The target was an AP2 domain-containing protein from Micromonospora, possibly a single domain of it.

Target sequence (residues cited without a prefix): MRIERHWWNGDRSLRGRRDVYIRTDGQRWEVEAQTGGIAGRSKLHPCPGRASAEILADAWRGGRPEWREVVA

Starting antibody Fv (heavy chain H: and light chain L:, each numbered sequentially): VH: QVQLVQSGAEVKKPGSSVKVSCKASGGSFSDDAISWVRQAPGQGLEWMGWISPADGDTNYAQKFQGRVIITADESSNTAYMELNSLKSEDTAVYYCAKASEVTPSGYIGRIGAGGDIWGQGTMVTVSS VL: DIVLTQTPLSLPVSLGDQASISCRSSQSLDDGDYEILFHWYLQKPGQSPKLLIYKVSYRVSGVPDRFSGSGSGTDFTLKISRVEAEDLGVYFCSQQDDDFRSTFGAGTKLELK

Here is the predicted structure of the unmutated complex.
């Protein structure tokens, strides 16, 4: 599934880095919370659609504005 | 694509030290860990430790604690592994490895710090 | 550190056989809602290891679908449905813990009878 949206907390350290992804194939939607960057641990949660994925992704960022969106 | 290029083979005497380099080309280290893994001739893979180049944080396998020093220079995209007090059982090929940025699918996360990109290996021979 | 025990250490086969390689961890690798960082590598003579299967069951792009991984807890399995000559070599399992510390199994040599 492709990355639809991607945020990270701006912490470059291995232990401190957090990323949140919204992923989709057009029909299925999921949110991924990642600790430790691309080599790190991931938690995945399937969502019924884009709207619920957006809500969960915001919740997993703790509603904090300091998270940075990665733009393609 | 990022490639990891290691320094050349070395022959060392017991009690000496070796420092192997690992340079990333075709990209940067990014914020990922660089791992070092060794393999004695005819033997299995043995993880030695990792470094986070962004902050210099390290983690070493207990077997190598006190003998291994892993460093990185983010500006030159180069990591180093130094192994001290060499013994004949340290004769091995030493690999550096990192995770690939390329992901295969949407809900499949990236691989662990065990790496998807490996250097070509550096043979270190310890003989009297 | 977590010990991975592979069996068998040597697996002689004929081409076309099904092959099965087991890896057992010294403690559960289950991590709640997090994906299990358990992987399989193939190493051919004179080459660096190549990742085949990551996170228990996901094939790396380009790995044939005759390779499958499964398992949870302490028991993990790699299966090859029909062994081909290019599959010969040494297979290693590996895992990473919460501090990204890795361990490897001792390896399983897949070889012709």
């Amino acid at each position: 599934m492709r990355i639809e949206r991607h945020w990270w907390n701006g912490d470059r350290s291995l232990r401190g880095r957090r990323d949140v992804y919204i992923r989709t194939d057009g029909q299925r939607w999921e949110v991924e919370a990642q600790t430790g960057g691309i080599a790190g641990r991931s938690k995945l949660h399937p969502c019924p659609g884009r709207a619920s994925a957006e809500i969960l992704a915001d919740a997993w960022r703790g509603g904090r504005p300091e998270w940075r969106e990665v733009v393609a | 694509q990022v490639q990891l290029v290691q320094s050349g083979a070395e022959v060392k005497k017991p009690g000496s030290s070796v420092k192997v380099s690992c340079k990333a080309s075709g990209g940067s280290f990014s914020d990922d860990a660089i791992s070092w893994v060794r393999q004695a001739p005819g033997q299995g893979l043995e993880w030695m430790g990792w470094i986070s180049p962004a902050d210099g944080d390290t983690n070493y396998a207990q077997k190598f604690q006190g003998r291994v020093i892993i460093t990185a220079d983010e500006s030159s995209n180069t990591a180093y592994m130094e192994l001290n007090s060499l013994k004949s059982e340290d004769t091995a090929v030493y690999y550096c490895a990192k995770a690939s940025e390329v992901t295969p699918s949407g809900y499949i996360g990236r691989i662990g710090a065990g790496g998807d990109i490996w250097g070509q290996g550096t043979m270190v021979t310890v003989s009297s | 550190d977590i010990v991975l025990t592979q069996t068998p250490l040597s697996l002689p086969v004929s081409l076309g056989d099904q092959a099965s390689i087991s890896c057992r961890s010294s403690q559960s690798l289950d991590d709640g809602d997090y994906e299990i960082l358990f992987h399989w590598y193939l190493q051919k003579p004179g080459q660096s290891p190549k990742l085949l299967i990551y996170k228990v069951s996901y094939r790396v792009s380009g790995v044939p679908d005759r390779f499958s991984g499964s398992g949870s807890g302490t028991d993990f399995t790699l299966k090859i449905s029909r062994v081909e000559a290019e599959d010969l070599g040494v297979y290693f399992c590996s895992q990473q813990d919460d501090d990204f510390r890795s361990t490897f199994g001792a390896g399983t040599k897949l070889e012709l009878k």

All structures and binding effects described here came from computation rather than measurement.

## Step 1: H:Gly106 and L:Tyr34

The mutations were H:glycine 106 to tyrosine in CDR-H3 and L:tyrosine 34 to glutamate in CDR-L1. The glycine made a backbone hydrogen bond with Met1, and the tyrosine lay against Arg41, Ser42 and Lys43.

The pair was predicted to diminish binding and was dropped. H:Tyr106 lost the Met1 bond and only grazed Arg23, while L:Glu34 no longer reached Lys43. Heavy-chain contacts with Ile38 and Ala39 also slipped, suggesting that a bulky residue in place of flexible glycine disturbed the loop.

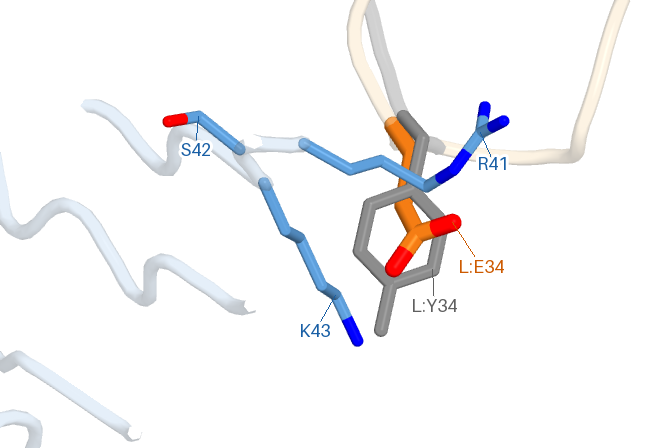
L:tyrosine 34 to glutamate near Arg41, Ser42 and Lys43, with the old side chain gray, the new one orange and target residues blue. These views use one predicted model apiece and draw its polar contacts as dashes; a bond that most other predictions lack is treated as absent in the text.

## Step 2: H:Ser105 and L:Asp33

H:serine 105 to proline changed a CDR-H3 residue that brushed Met1, and L:aspartate 33 to glutamate lengthened a CDR-L1 acid resting on Lys43.

By the model, this design was more likely to bind, and it became the baseline. H:Pro105 made no lasting contact, L:Glu33 stayed against Lys43, and L:Phe100 gained packing with Arg41. Proline may have stiffened the loop, or glutamate may have reached the lysine more easily; the contacts did not settle the cause.

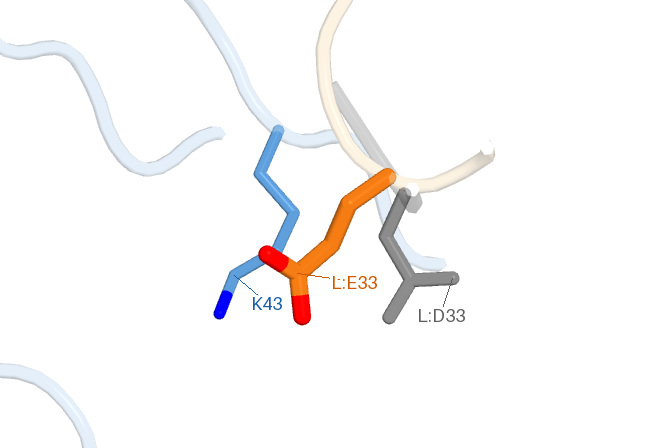
L:aspartate 33 to glutamate beside Lys43.

## Step 3: H:Ser52 and L:Tyr34

H:serine 52 to valine was paired with L:tyrosine 34 to leucine. The serine, in CDR-H2, touched Leu14 and hydrogen-bonded to its backbone; the tyrosine covered Arg41 through Lys43.

These mutations were predicted to diminish binding greatly, so the baseline stood. H:Val52 still touched Leu14 but had no hydroxyl for the hydrogen bond, a plausible cost. L:Leu34 lost Ser42, and its neighbors let go of Lys43 and Leu44.

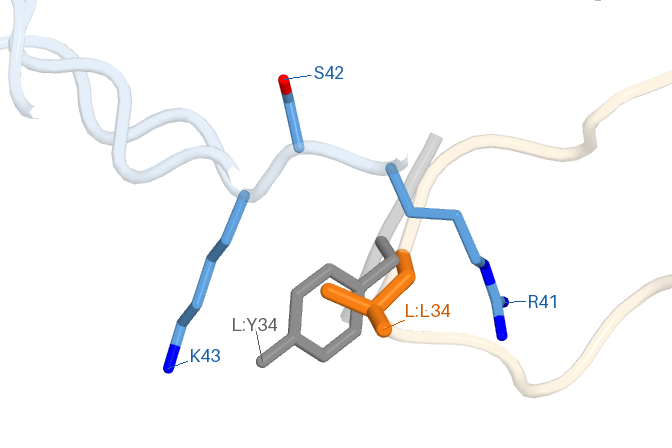
L:tyrosine 34 to leucine beside Arg41, Ser42 and Lys43.

## Step 4: H:Asp31 and L:Phe100

This step combined H:aspartate 31 to proline in CDR-H1 with L:phenylalanine 100 to tyrosine in CDR-L3. The aspartate formed salt bridges with Arg12 and Arg17, and the phenylalanine nestled against Leu14, Gly36, Gly40 and Arg41.

Predicted binding hardly changed, and neither mutation was kept. H:Pro31 merely rested on Arg17, while L:Tyr100 retained most of the ring's packing and hydrogen-bonded to the Thr35 backbone. Either the salt bridges were worth little or the new bond offset their loss.

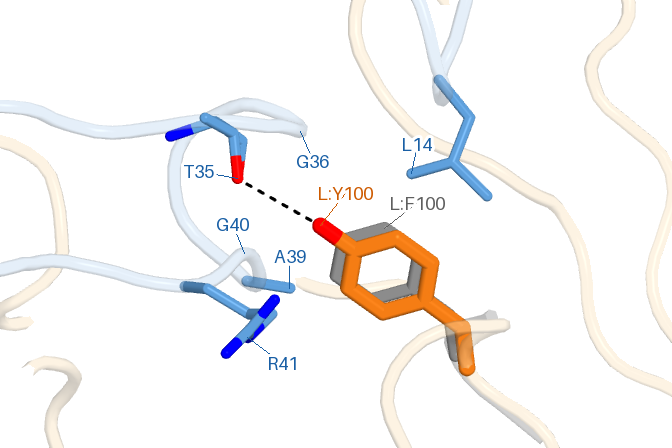
L:phenylalanine 100 to tyrosine among Leu14, Thr35, Gly36, Ala39, Gly40 and Arg41.

## Step 5: H:Arg110 and H:Ile111

CDR-H3 received H:arginine 110 to phenylalanine and H:isoleucine 111 to leucine. The arginine paired with Glu30 and touched Leu44, despite lying near the like-charged Arg23. The isoleucine contacted Ile3.

The model made this variant far less likely to bind, and it was discarded. H:Phe110 only skimmed Met1 and Arg23, and H:Leu111 shifted to Tyr21. Removing the arginine's charge and hydrogen-bonding capacity probably mattered more than exchanging similar hydrophobic residues.

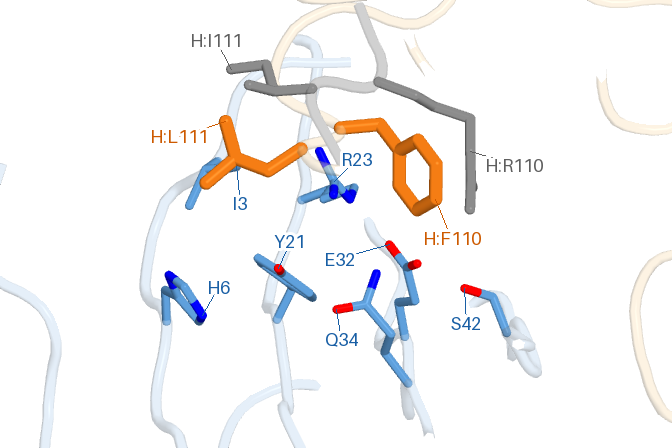
H:arginine 110 to phenylalanine and H:isoleucine 111 to leucine, with target residues including Ile3, Tyr21, Arg23 and Glu32.

## Step 6: H:Ser52 and H:Asp55

H:serine 52 to methionine and H:aspartate 55 to glutamate enlarged the CDR-H2 residues that met the Leu14 backbone and Ser13, respectively.

Binding was predicted to diminish sharply, and the baseline remained. The complex could not be placed reliably, so no new contacts could be read. Together with step 3, the result suggested that H:52 needed a small, hydrogen-bonding side chain.

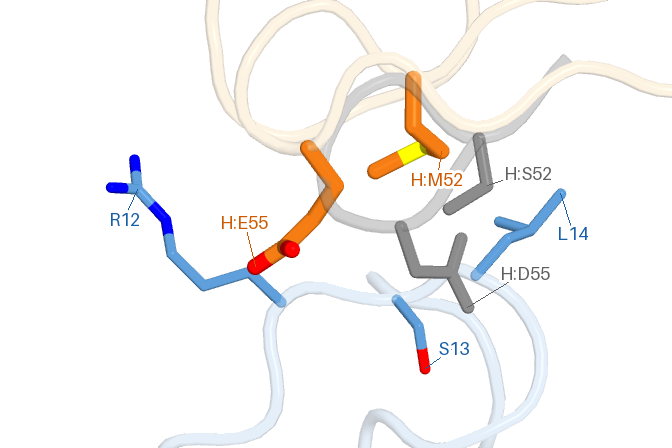
H:serine 52 to methionine and H:aspartate 55 to glutamate near Arg12, Ser13 and Leu14.

## Step 7: H:Asp31 and H:Ala113

H:aspartate 31 to glutamine neutralized the partner of Arg12 and Arg17. It came with H:alanine 113 to histidine, at a CDR-H3 residue whose backbone bonded to that of Ile38.

The design was about as likely to bind, by the model, and was not adopted. H:Gln31 hydrogen-bonded to Arg17 and touched Trp8 and Arg12. H:His113 traded the backbone bond for contact with Ala39, and H:Arg110 parted from Glu30. Charge at H:31 again looked dispensable.

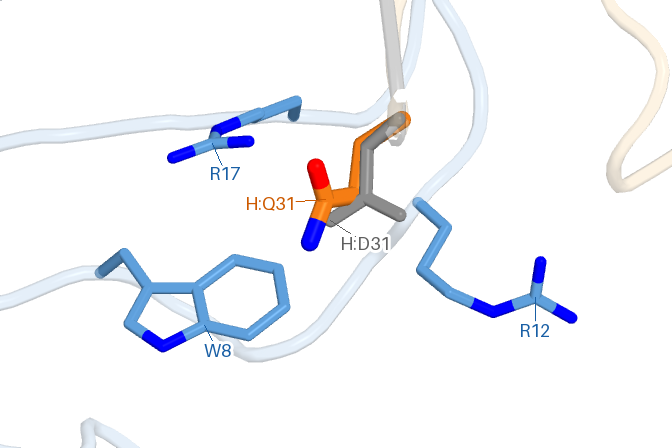
H:aspartate 31 to glutamine beside Trp8, Arg12 and Arg17.

## Step 8: H:Asp55 and H:Asn59

The mutations, both in CDR-H2, were H:aspartate 55 to asparagine and H:asparagine 59 to glutamine. The former residue lay on Ser13, and the latter scarcely reached Arg15.

They were predicted to leave binding much the same, and the baseline held. Both replacements repeated the old contacts, with modest gains elsewhere. Touching Ser13 apparently required no charge, and a longer neutral amide offered Arg15 nothing new.

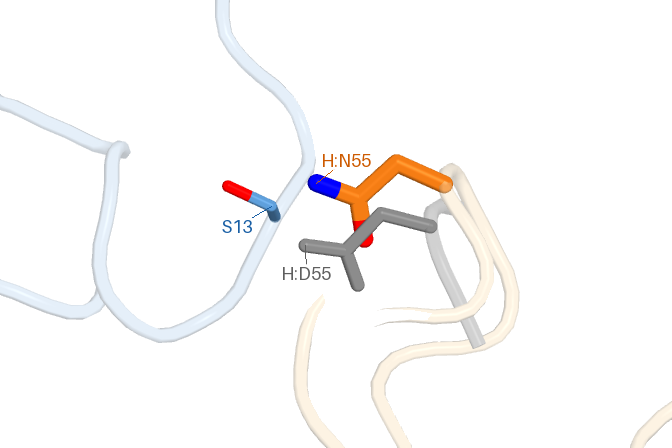
H:aspartate 55 to asparagine next to Ser13.

## Step 9: H:Asn59 and H:Ile111

H:asparagine 59 to aspartate put an acid at the fringe of Arg15, while H:isoleucine 111 to arginine replaced the residue touching Ile3.

This combination was predicted to boost binding and became the new baseline. H:Asp59 formed a salt bridge with Arg15. H:Arg111 formed one with Glu32 and lay along Arg23, despite their like charges. H:Arg110 gave up Glu30, but H:Gly106 and H:Tyr107 engaged Met1. Better charge pairing likely explained the gain, though neither mutation could be credited alone.

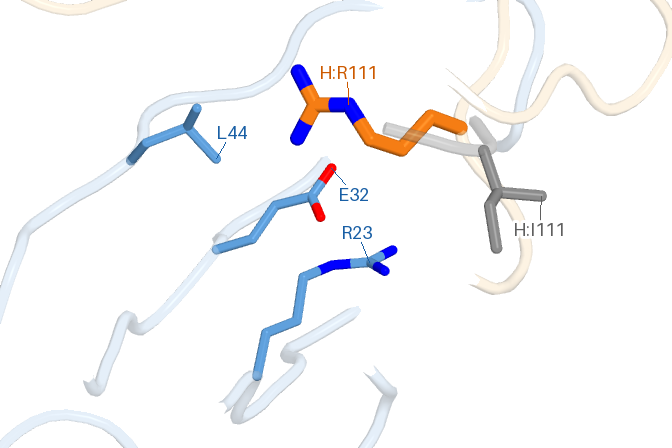
H:isoleucine 111 to arginine near Arg23, Glu32 and Leu44, with the old binder overlaid on the new pose.

## Step 10: H:Gly109 and L:Tyr34

H:glycine 109 to glutamine altered a CDR-H3 residue that grazed Ile3 and Arg23. L:tyrosine 34 to serine removed the ring spanning Arg41 through Lys43.

The model saw little difference in binding, and both were set aside. H:Gln109 gained a backbone hydrogen bond to Arg23 as H:Arg110 lost its own, and L:Ser34 touched only Arg41. The ring thus seemed less important than its contacts implied, hinting that the heavy-chain mutations drove the losses in steps 1 and 3.

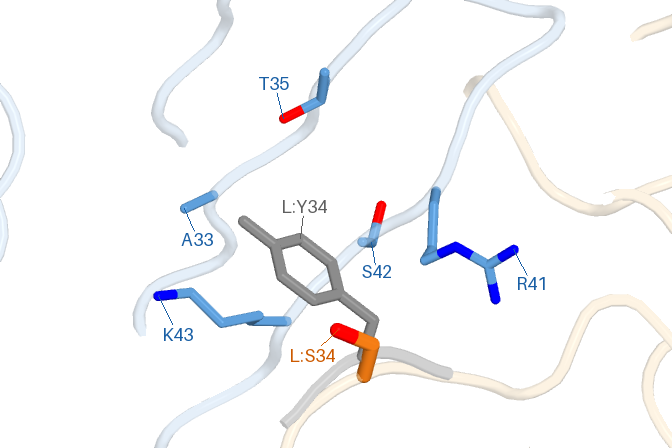
L:tyrosine 34 to serine among Ala33, Thr35, Arg41, Ser42 and Lys43.

## Step 11: H:Asp57 and H:Asp59

H:aspartate 57 to asparagine and H:aspartate 59 to glutamate changed the CDR-H2 acids that were salt-bridged to Arg15.

The variant was less likely to bind, by the model, and went no further. H:Glu59 preserved its salt bridge, whereas H:Asn57 lost stable contact with the target. Since asparagine is nearly the same shape as aspartate, the missing charge was the likelier cause.

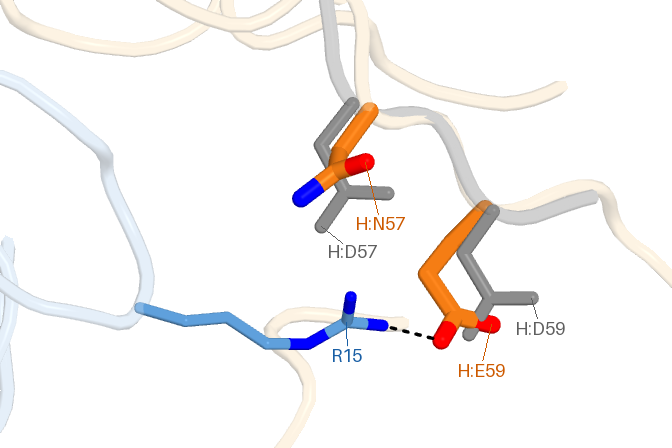
H:aspartate 57 to asparagine and H:aspartate 59 to glutamate around Arg15.

## Step 12: H:Asp31 and H:Gly106

H:aspartate 31 to glutamate extended the acid facing Arg12 and Arg17, and H:glycine 106 to tryptophan added bulk where the backbone bonded to Met1.

The mutations were predicted to diminish binding and were not retained. H:Glu31 kept the Arg17 salt bridge. H:Trp106 found no steady partner, and neighboring H:Tyr107 lost Met1, Arg23 and Glu30. Given the earlier tolerance at H:31, the probable cause was an aromatic residue displacing the loop, echoing step 1.

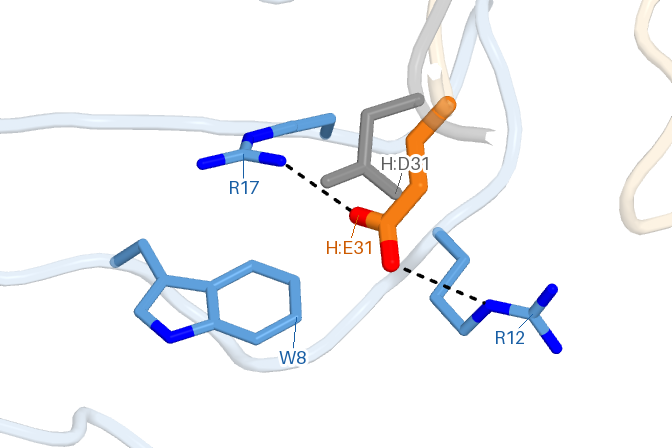
H:aspartate 31 to glutamate near Trp8, Arg12 and Arg17.

## Step 13: H:Tyr107 and H:Arg111

H:tyrosine 107 to methionine accompanied H:arginine 111 to lysine. The tyrosine lay against Met1, Arg23 and Glu30, hydrogen-bonding to the last, while the arginine met Arg23 and paired with Glu32.

By the model, binding became less likely, leaving the baseline unchanged. Neither new side chain held onto the target, and the loop's backbone bonds to Met1 disappeared. Methionine lacked the ring and hydroxyl, and lysine the flat guanidinium group; either loss could have loosened CDR-H3.

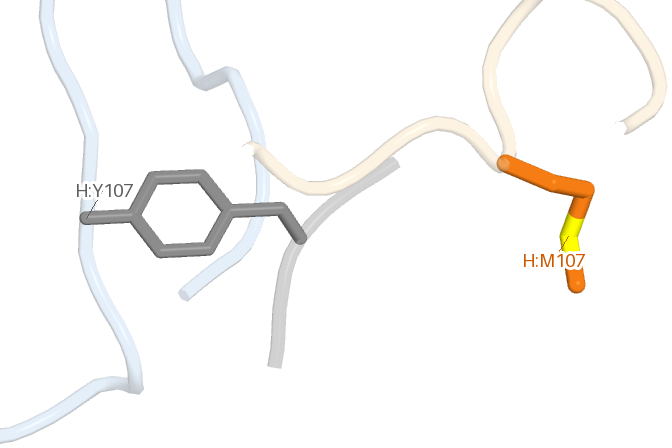
H:tyrosine 107 to methionine, with the old binder overlaid on the new pose and no target residue near enough to show.

## Step 14: H:Arg110 and H:Arg111

The mutations were H:arginine 110 to phenylalanine and H:arginine 111 to isoleucine. In this baseline, H:Arg110 sat near Arg17, touched Ile38 and bonded through its backbone to Arg23; H:Arg111 supplied the Glu32 salt bridge.

A large drop in binding was predicted, and the pair was rejected. H:Phe110 kept the Ile38 contact, H:Ile111 only brushed that residue, and H:Gly106 and H:Tyr107 lost Met1. Relieving like-charge repulsion apparently could not repay the lost polar interactions.

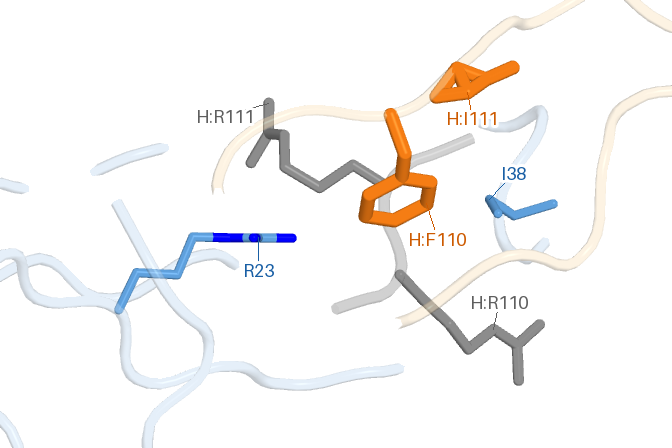
H:arginine 110 to phenylalanine and H:arginine 111 to isoleucine near Arg23 and Ile38, with the old binder overlaid on the new pose.

## Step 15: H:Asp57 and H:Arg110

H:aspartate 57 to asparagine neutralized a partner of Arg15, and H:arginine 110 to leucine replaced the residue contacting Arg23 and Ile38.

Together they were predicted to diminish binding, so the baseline stayed. H:Asn57 again disengaged, and H:Leu110 made only glancing contact with Met1 and Arg23. Hydrogen bonds to the Leu14 and Met1 backbones also vanished, suggesting that both CDR-H2 and CDR-H3 had loosened.

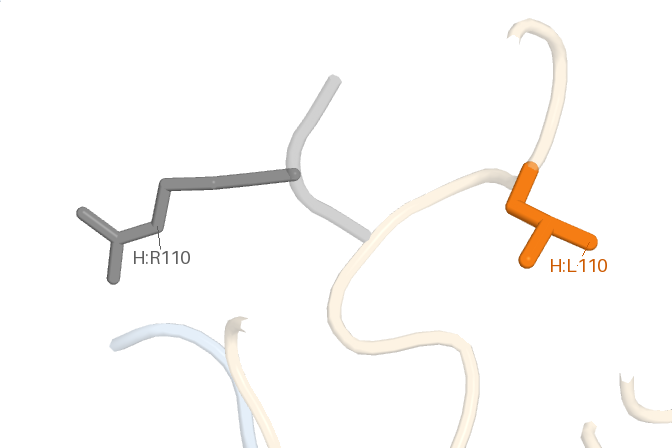
H:arginine 110 to leucine, with the old binder overlaid on the new pose and no target residue within drawing range.

## Step 16: H:Glu101 and H:Arg111

H:glutamate 101 to aspartate shortened a CDR-H3 side chain resting on Ile38, and H:arginine 111 to lysine changed the partner of Glu32.

The model rated this design less likely to bind, and it was left behind. H:Asp101 scarcely reached Ile38, and H:Lys111 once more made no lasting contact. Positive charge alone seemed insufficient at H:111, perhaps because arginine could both lie along Arg23 and reach Glu32.

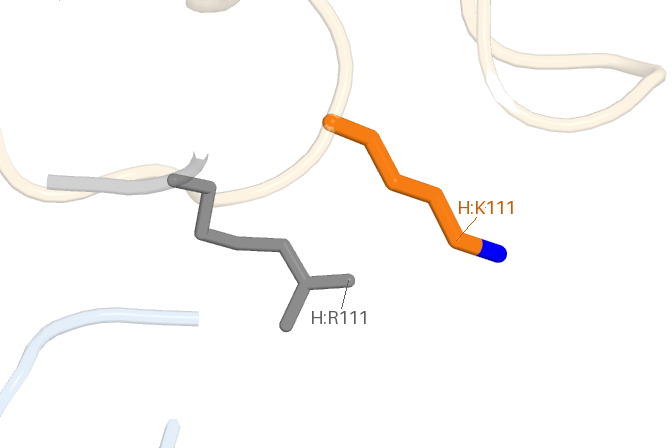
H:arginine 111 to lysine, with the old binder overlaid on the new pose and no target residue close enough to appear.

## Step 17: H:Asp57 and H:Gly114

H:aspartate 57 to threonine removed an acid paired with Arg15, while H:glycine 114 to aspartate changed a CDR-H3 residue with no stable target contact.

These mutations were predicted to diminish binding and were not carried forward. Neither new residue engaged the target, and H:Arg111 lost its Glu32 salt bridge. The cost may have come from the missing charge at H:57, a reshaped CDR-H3, or both.

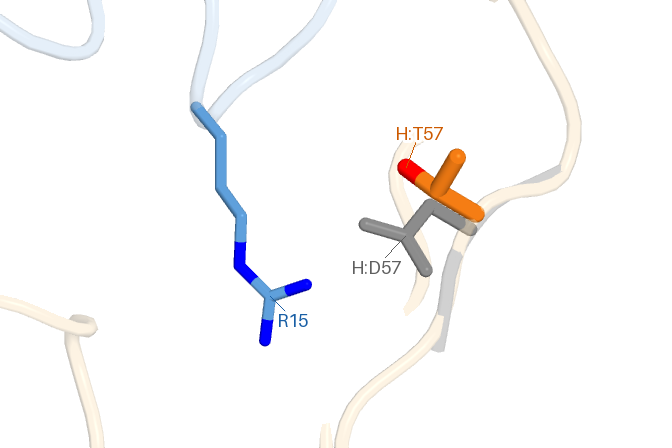
H:aspartate 57 to threonine beside Arg15.

## What the target favored

The best design was the baseline from step 9, carrying H:asparagine 59 to aspartate, H:serine 105 to proline, H:isoleucine 111 to arginine and L:aspartate 33 to glutamate. By the model, it was far more likely to bind than the starting antibody, although confidence in its interface was only moderate.

Final sequence: VH: QVQLVQSGAEVKKPGSSVKVSCKASGGSFSDDAISWVRQAPGQGLEWMGWISPADGDTDYAQKFQGRVIITADESSNTAYMELNSLKSEDTAVYYCAKASEVTPPGYIGRRGAGGDIWGQGTMVTVSS VL: DIVLTQTPLSLPVSLGDQASISCRSSQSLDDGEYEILFHWYLQKPGQSPKLLIYKVSYRVSGVPDRFSGSGSGTDFTLKISRVEAEDLGVYFCSQQDDDFRSTFGAGTKLELK

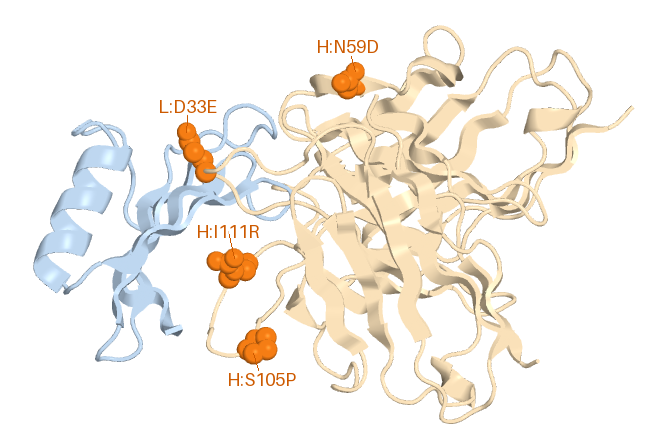
The final complex, with the target pale blue, the binder pale orange and side chains differing from the start as orange spheres.

Because mutations came in pairs, preferences at single positions remained inferences. The predictions favored acids facing the target's basic residues: H:Asp57, H:Asp59 and L:Asp99 around Arg15, L:Asp98 at Arg41 and L:Glu33 at Lys43. They also favored a small hydrogen-bonding serine at H:52, beside Leu14, which H:Trp50 and L:Phe100 covered with their rings. In CDR-H3, they favored glycine at H:106 against the Met1 backbone, tyrosine at H:107 reaching Glu30, and arginines at H:110 and H:111, the latter pairing with Glu32.

H:31 tolerated neutral residues, H:55 accepted asparagine and L:34 accepted serine. The changes to avoid, according to the predictions, were larger hydrophobic residues at H:52, loss of the acid at H:57, aromatic bulk at H:106, hydrophobic replacements for the arginines at H:110 and H:111, and lysine in place of H:Arg111.